Recognition of an Lcl C-terminal domain by a minibinder

A protein surface made of strands and loops asks two things of a partner. An exposed strand offers backbone groups that need well-aligned hydrogen bonds, while loops mix nonpolar side chains with charged and polar groups that are costly to take out of water. The site considered here has both, with several acidic residues in its loops. It belongs to an Lcl C-terminal domain-containing protein from an unclassified Oleiphilus, and the sequence may represent one domain of that protein.

Target sequence: MNKYICLGLLTHSLLSLPVLAQECSSDTIAETTPATQFVIHGDGTITDTSTALMWKQCLEGLSGTQCNTGILNEQNWSGALQIPRNINATGGFAGYADWRLPNQAELASLLEDQCVEPSINATVFPNTANKFLWSASPDYNNDTATWFVDFKHGATGTITREQAWPIRLVRSVQ

Starting binder sequence: MPVNLEMTADTKKLLEVVEKFEKEKGIPVIEVKELRKKSKDTAFFAIRFENKKALLLFRVFYKQN

Folding the sequences together gives this model.
């Protein structure tokens, strides 16, 4: 009769890998996306009452209430435009089938002036990558480039459409 | 730790705002580097700051000016 009672010493490993945390400057910079403007529906969608837009809470490829399940889906711009079309054609998401890539201004409306790394309300949009996100807005002066919003540092610009970046999908609230 | 803000901007406006920011806030901008020209008047820049707080303050300042 071999009963090994493993009295495991509960070593809570305090040696976790360094995690670069979001940095916010709440004492000097006014919050621009307070949690109170959002409705968190619990079905993976967020309504922004200030813009009448509904967002998917997780970046594409990610799921779960903390957006920490799955693998971030990074696409060139052509692929980024195709993702919402495929979702809508295959049953939609959360009961909606009118998802789309946001235009540059819509995407920039999610920027939180108070924060970097990422420049977003991370309570409402958890696990947002420190990356450029594609918008639907082409650079009308350069047919090889499209507008992005940088959620690492909260700026915007244009870049070659061949680069792969993640996306966040949106729909208009009717 | 030094950090970069990358953005597309009007060159003249960016340089004027950087100068104004340094004078009014007393915060140095370490470098303004043109990475790629977009047009006669605009380019894609890397703007280098001493730390993330300086970057945050500049970003807000730029939107206001």
């Amino acid at each position: 009769m071999n009963k090994y009672i493993c009295l495991g010493l509960l070593t809570h490993s305090l040696l976790s890998l360094p995690v670069l945390a979001q940095e916010c400057s709440s004492d000097t910079i006014a919050e621009t996306t307070p949690a109170t403007q959002f409705v968190i529906h619990g079905d993976g969608t967020i309504t922004d009452t200030s813009t009448a837009l509904m967002w998917k809470q997780c970046l594409e490829g990610l799921s779960g209430t903390q957006c920490n399940t799955g693998i971030l889906n990074e696409q060139n711009w052509s692929g980024a435009l195709q993702i919402p079309r495929n979702i809508n054609a295959t049953g939609g998401f959360a009961g909606y089938a009118d998802w789309r890539l946001p235009n540059q201004a819509e995407l920039a409306s999610l920027l939180e002036d108070q924060c970097v790394e990422p420049s977003i309300n991370a309570t409402v949009f958890p696990n947002t990558a420190n990356k450029f996100l594609w918008s639907a807005s082409p650079d009308y002066n350069n047919d090889t480039a499209t507008w992005f919003v940088d959620f690492k540092h909260g700026a915007t610009g244009t870049i070659t459409r061949e680069q792969a970046w993640p996306i966040r999908l949106v729909r208009s609230v009717q | 730790m030094p950090v970069n803000l990358e953005m597309t901007a009007d060159t003249k406006k960016l340089l004027e705002v950087v100068e104004k920011f340094e004078k009014e806030k007393g915060i140095p901008v370490i470098e303004v580097k043109e990475l790629r020209k977009k047009s006669k008047d605009t380019a894609f820049f890397a703007i280098r700051f001493e730390n993330k707080k300086a970057l945050l303050l500049f970003r807000v300042f730029y939107k206001q000016n």

All structures are computed, and every statement about binding comes from a prediction of interface quality, with nothing measured. In the starting model, the binder's first strand pairs with the target's backbone at T156, while its second helix lies across the target's loops around I29 and E112 to E117. Substitutions always refer to the binder. Each variant is made from, and compared with, the parent, meaning the best design so far.

With L56M, in the second helix, predicted binding is much stronger. Leucine rests against the target's I29, C115 and V116, and methionine keeps those neighbours while also reaching the target's S25. A longer, unbranched side chain probably follows this largely nonpolar surface more closely. M56 is carried forward.

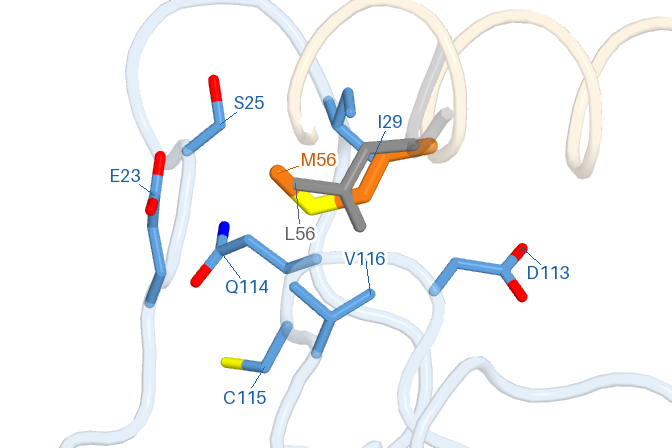
L56M beside target residues S25, I29, C115 and V116, with the old side chain in gray, the new one in orange and the target's residues in blue. These views use one predicted model apiece and draw its polar contacts as dashes; only those that persist from model to model count as bonds in the text.

The combination of K52R, K53Y, L55N and R59N brings a large predicted loss. In the parent's helix, K52 forms salt bridges with the target's E23 and E117, K53 meets the target's T28, and L55 leans on the target's H153. Binder R59 hydrogen-bonds to the target's S119 and to its backbone at E112, D113, C115 and H153. Asparagine seems too short to reproduce that network, but the variant has no reliable modelled placement, and no single substitution can be blamed.

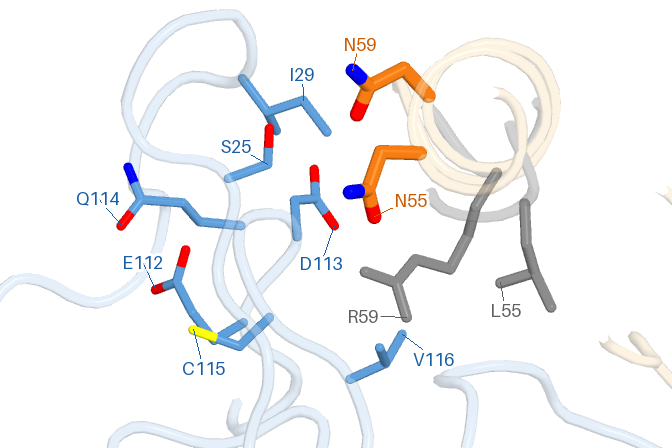
R59N and L55N laid onto the parent's pose, near target residues E112, D113, C115 and V116.

K52L on its own leaves predicted affinity essentially unchanged. Leucine gives up the salt bridges but still lies against the target's E23 and V116, and binder K53 gains a hydrogen bond to the target's S25. The positive charge therefore appears dispensable, perhaps because exposed ion pairs compete with water. The parent keeps K52.

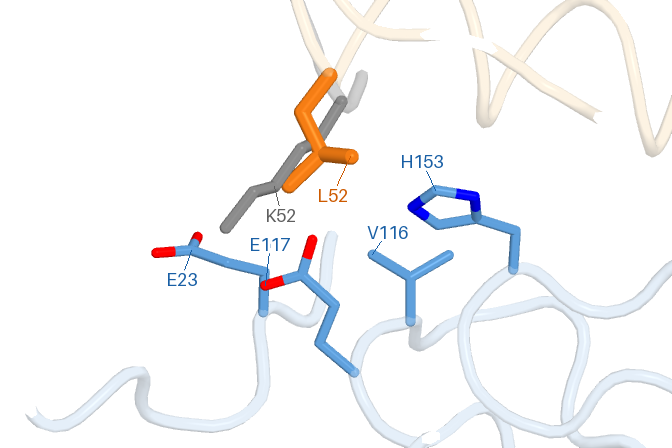
K52L with target residues E23, V116, E117 and H153.

A variant carrying E6Q, R36N, F44M and R59Y is far less likely to bind, by the model. In the parent, binder E6 and R36 only graze the target, F44 sits against the target's F148, and R59 supplies its hydrogen-bond network. Tyrosine cannot donate hydrogen bonds in several directions as arginine does, which may matter. The model finds no dependable arrangement for this complex, however, so the substitutions cannot be told apart and none is kept.

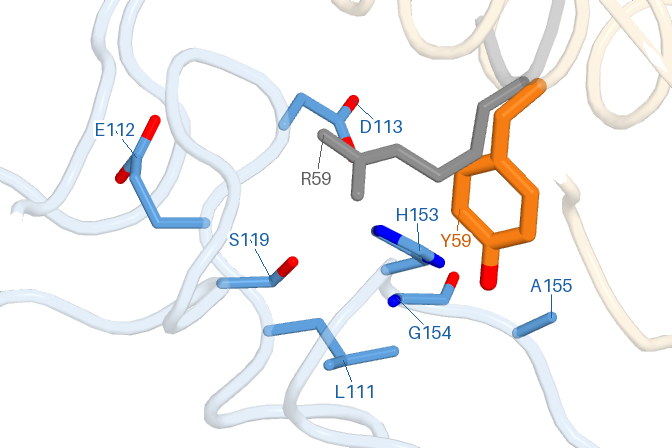
R59Y laid onto the parent's pose, among target residues E112, D113, S119, H153 and G154.

K38E reverses a charge in a binder loop, and predicted affinity increases. Lysine hydrogen-bonds to the target's T158, including its backbone. Glutamate bonds to the target's T158 and N142, while binder T8 and R36 make new hydrogen bonds to that same threonine. The carboxylate lies near the target's D139, so charge alone would argue against it, but the rearranged bonding seems to outweigh any repulsion. E38 joins the parent.

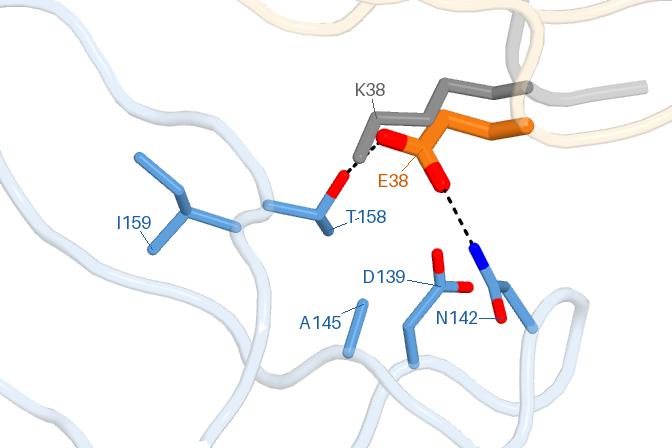
K38E with target residues D139, N142 and T158.

For E6Y, in the first strand, the prediction is about level with the parent. Glutamate only brushes the target's F132 and A155, whereas tyrosine settles against F132, and binder T8 adds contact with the target's T158. An aromatic pairing is chemically reasonable, but it brings no clear advantage here and is not adopted.

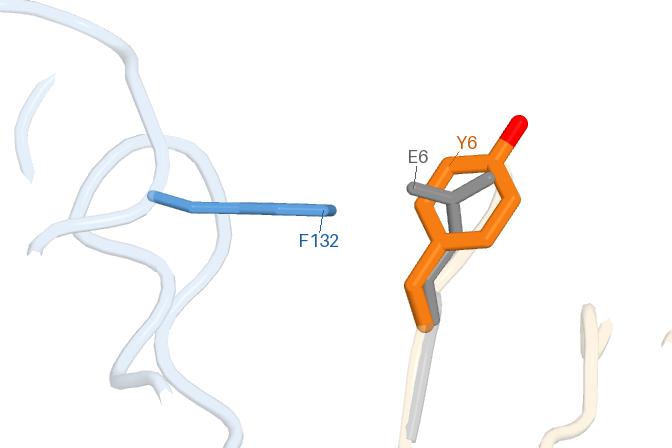
E6Y beside target residue F132.

Predicted binding is weaker with V60L. Valine in the helix fits against the target's D113, while leucine, although larger, makes only glancing contact with the target's D113 and I29. Hydrogen bonds from binder T8, E38 and R59 are also lost. The compact, branched shape of valine may seat the helix better, and V60 stays.

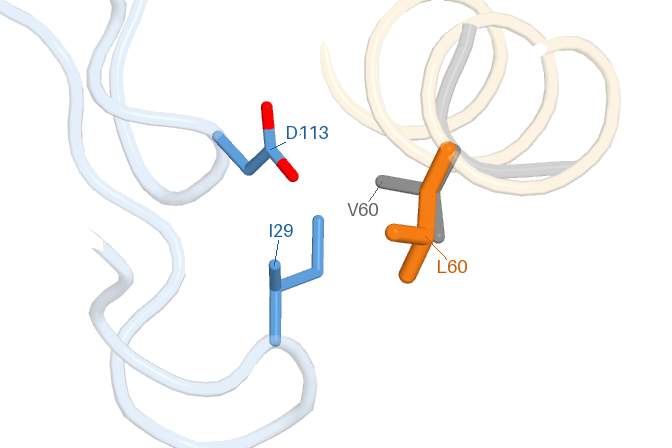
V60L with target residues I29 and D113.

I47V makes no appreciable difference to predicted binding. Neither side chain at this position in the third strand has a persistent contact with the target, so removing a methyl group has little to disturb at the interface. I47 is retained.

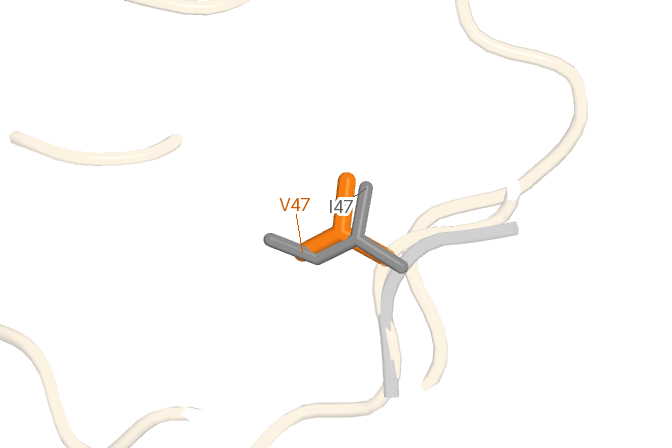
I47V, with no target residue close enough to be drawn.

When K52H, L57Y, R59L and V60H are made together, predicted affinity decreases sharply. In the parent, these helix positions provide the salt bridges of K52, the network of R59, and the contacts of L57 and V60 with the target's I29 and D113, respectively. A leucine side chain cannot hydrogen-bond, and the new rings could crowd the helix face. These remain possibilities, since the variant cannot be placed with confidence, and the parent stands.

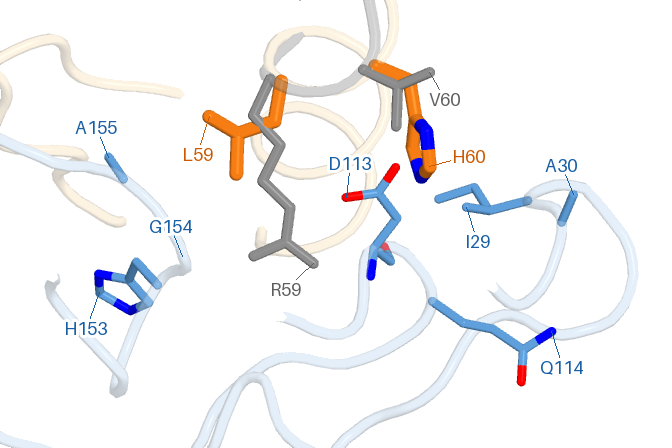
R59L and V60H laid onto the parent's pose, near target residues I29, D113, H153 and G154.

L55E gives a large predicted loss. Glutamate still touches the target's H153, as leucine does, and even hydrogen-bonds to it, while binder R59 gains a salt bridge with the target's D113. However, R59 loses its bond to the target's E112 backbone, and binder L5 and M56 lose contact with the target's A155 and S25, respectively. The new polar interactions probably fail to repay the cost of putting a charge where a nonpolar side chain covers the histidine. L55 is kept.

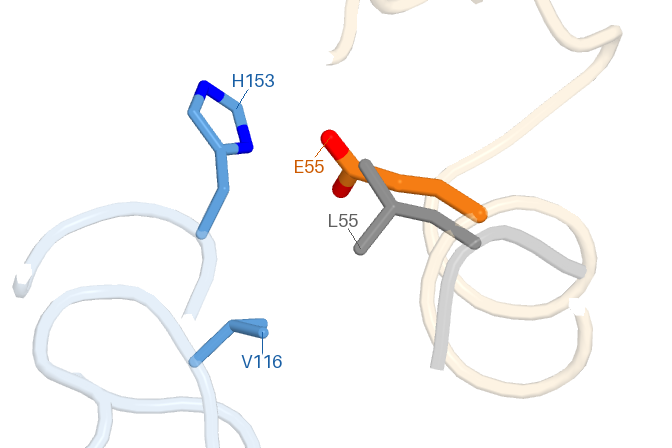
L55E with target residues V116 and H153.

With T42H, the modelled affinity holds steady. Threonine in the third strand makes no lasting contact, and histidine only just reaches the target's N141. So marginal an encounter presumably adds little, and T42 remains.

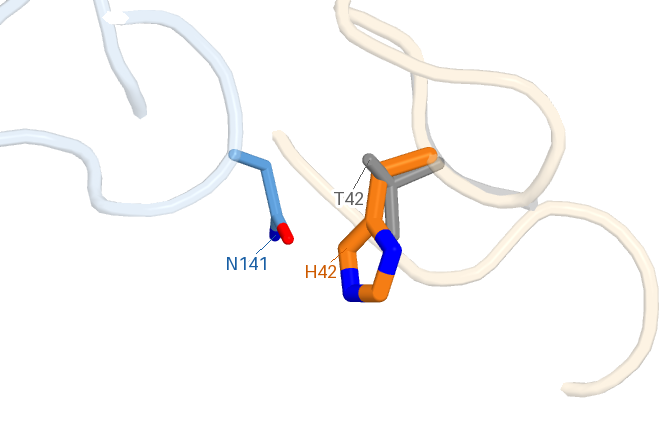
T42H beside target residue N141.

N4D is likewise neutral in the prediction. This first-strand position hydrogen-bonds to the target's H153 through backbone, and the bond survives the change of side chain. Binder T8 and E38 lose hydrogen bonds to the target's T158 and N142, respectively, which suggests that neither bond is essential. The parent is unchanged.

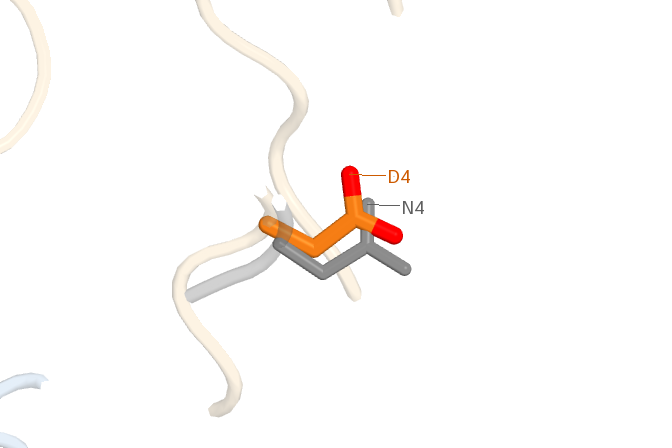
N4D, with no target residue close enough to be drawn.

K52Q makes the design less likely to bind, by the model. Glutamine replaces lysine's salt bridges and close packing with hydrogen bonds to the target's E23, E117 and H153, and it no longer rests on the target's V116. Binder M56 also loses touch with the target's S25. Since uncharged leucine is tolerated here, the loss more plausibly reflects missing nonpolar contact than missing charge. K52 stays.

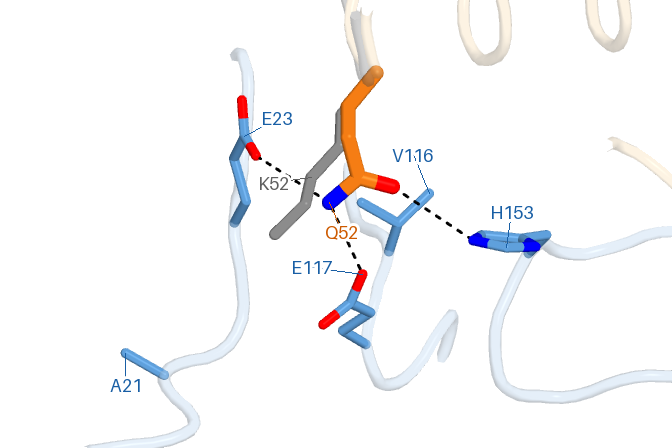
K52Q with target residues E23, V116, E117 and H153.

Predicted binding is much the same after K63R. Both side chains form a salt bridge from the helix to the target's D113, so either cation appears adequate. The hydrogen bonds lost with N4D disappear here too, again without evident cost. The parent keeps lysine.

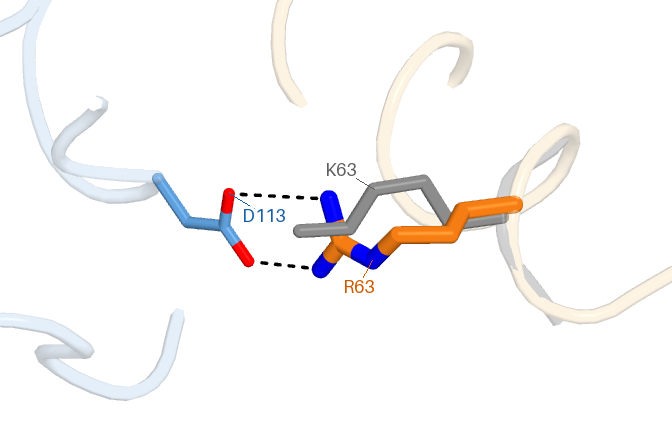
K63R beside target residue D113.

N4D, E6Y, F49L and N65Q together produce a predicted gain. Binder D4 preserves the backbone bond to the target's H153, and Y6 lies against the target's F132. Nearby, binder M7 now meets the target's A155, and T8 fits more closely against the target's T158. Positions 49 and 65 have no persistent target contact before or after. The first strand may be better seated, but N4D and E6Y are each neutral alone and the other two are not tested separately, so the gain belongs to the set. All four are carried forward.

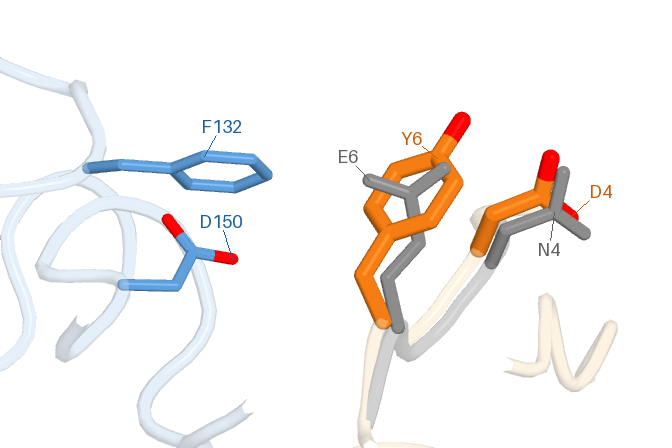
E6Y and N4D with target residues F132 and D150.

With L55S, predicted binding is much weaker. The binder shifts on the target, and position 55 leaves the target's H153 for a backbone hydrogen bond with the target's T158. Binder T8 and E38 lose interactions with that threonine, and a new salt bridge from binder R59 to the target's D113 does not compensate. Taken with L55E, this suggests that the nonpolar bulk of leucine helps hold the helix in place. The parent keeps L55.

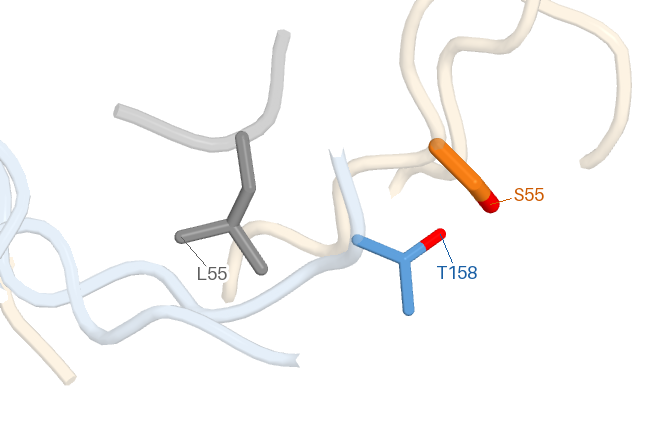
L55S with target residue T158, the parent binder being laid onto the new pose.

L57M leaves the predicted affinity about where it is. Leucine contacts the target's I29 and methionine the adjacent T28, while binder K53 loses contact with the target's S25. One modest contact seems to be traded for another, and L57 remains.

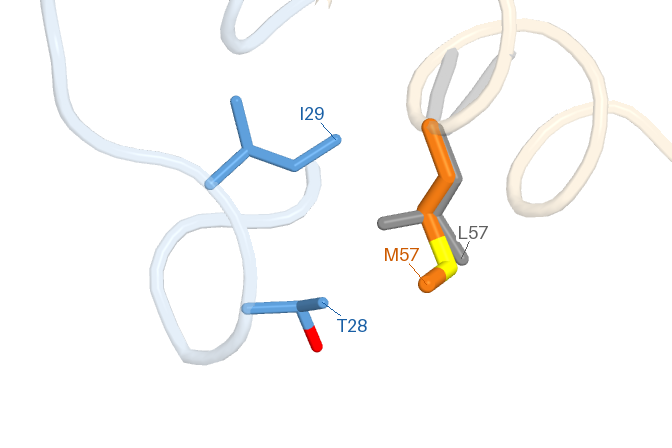
L57M with target residues T28 and I29.

For E38V, predicted affinity decreases. Valine removes the like charge near the target's D139, but its side chain cannot hydrogen-bond to the target's N142 or T158 and hardly reaches them. Binder M7, T8 and S39 lose contacts as well. This polar patch appears to suit a longer, hydrogen-bonding side chain, and E38 is retained.

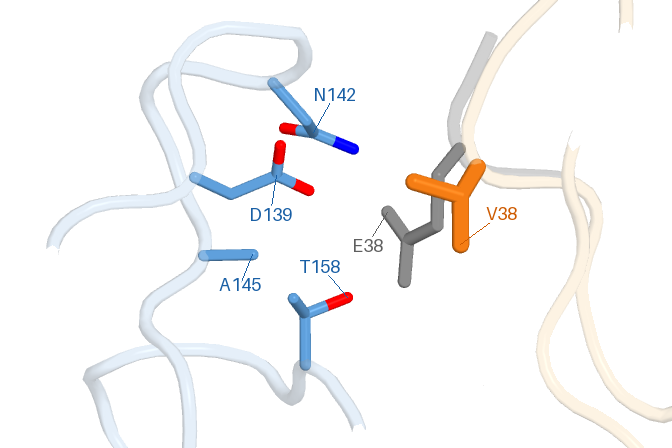
E38V with target residues D139, N142, A145 and T158.

The best design overall thus carries N4D, E6Y, K38E, F49L, L56M and N65Q. Its predicted binding is much stronger than that of the starting design, and its interface is modelled with confidence.

Final binder sequence: MPVDLYMTADTKKLLEVVEKFEKEKGIPVIEVKELRKESKDTAFFAIRLENKKALMLFRVFYKQQ

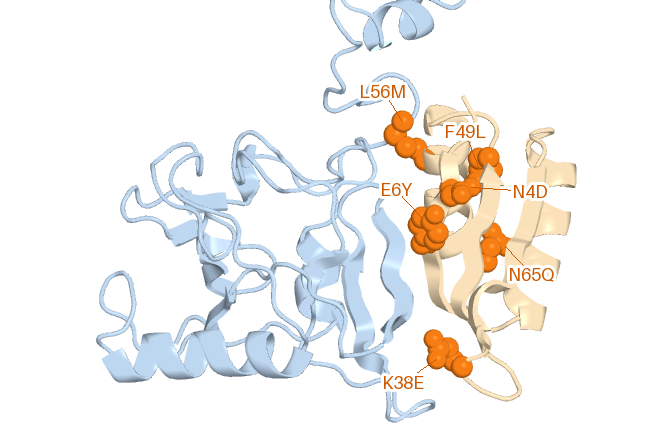
The final complex, with the target in pale blue, the binder in pale orange and the side chains that differ from the start as orange spheres.

For this target, the predictions favor a helix held by well-fitted nonpolar side chains: leucine at binder position 55 against the target's H153, methionine at 56 across the target's S25, I29, C115 and V116, and compact valine at 60. Position 52 accepts lysine or leucine, both of which contact the target's V116. Position 57 accepts leucine or methionine, and 63 either lysine or arginine opposite the target's D113. Arginine at 59 appears central through its bonds to the target's loop backbone. Every variant lacking it suffers a large predicted loss, although it is never changed alone.

Across the rest of the site, the favored design keeps binder T8 paired with the target's T156, F44 against the target's F148, and glutamate at 38 beside the target's T158 and N142. Tyrosine at 6 is compatible with the target's F132 but shows no benefit alone. The predictions disfavor charged or small polar residues at 55, glutamine at 52, leucine at 60 and valine at 38, and they give little reward for a new hydrogen bond bought at the expense of nonpolar fit.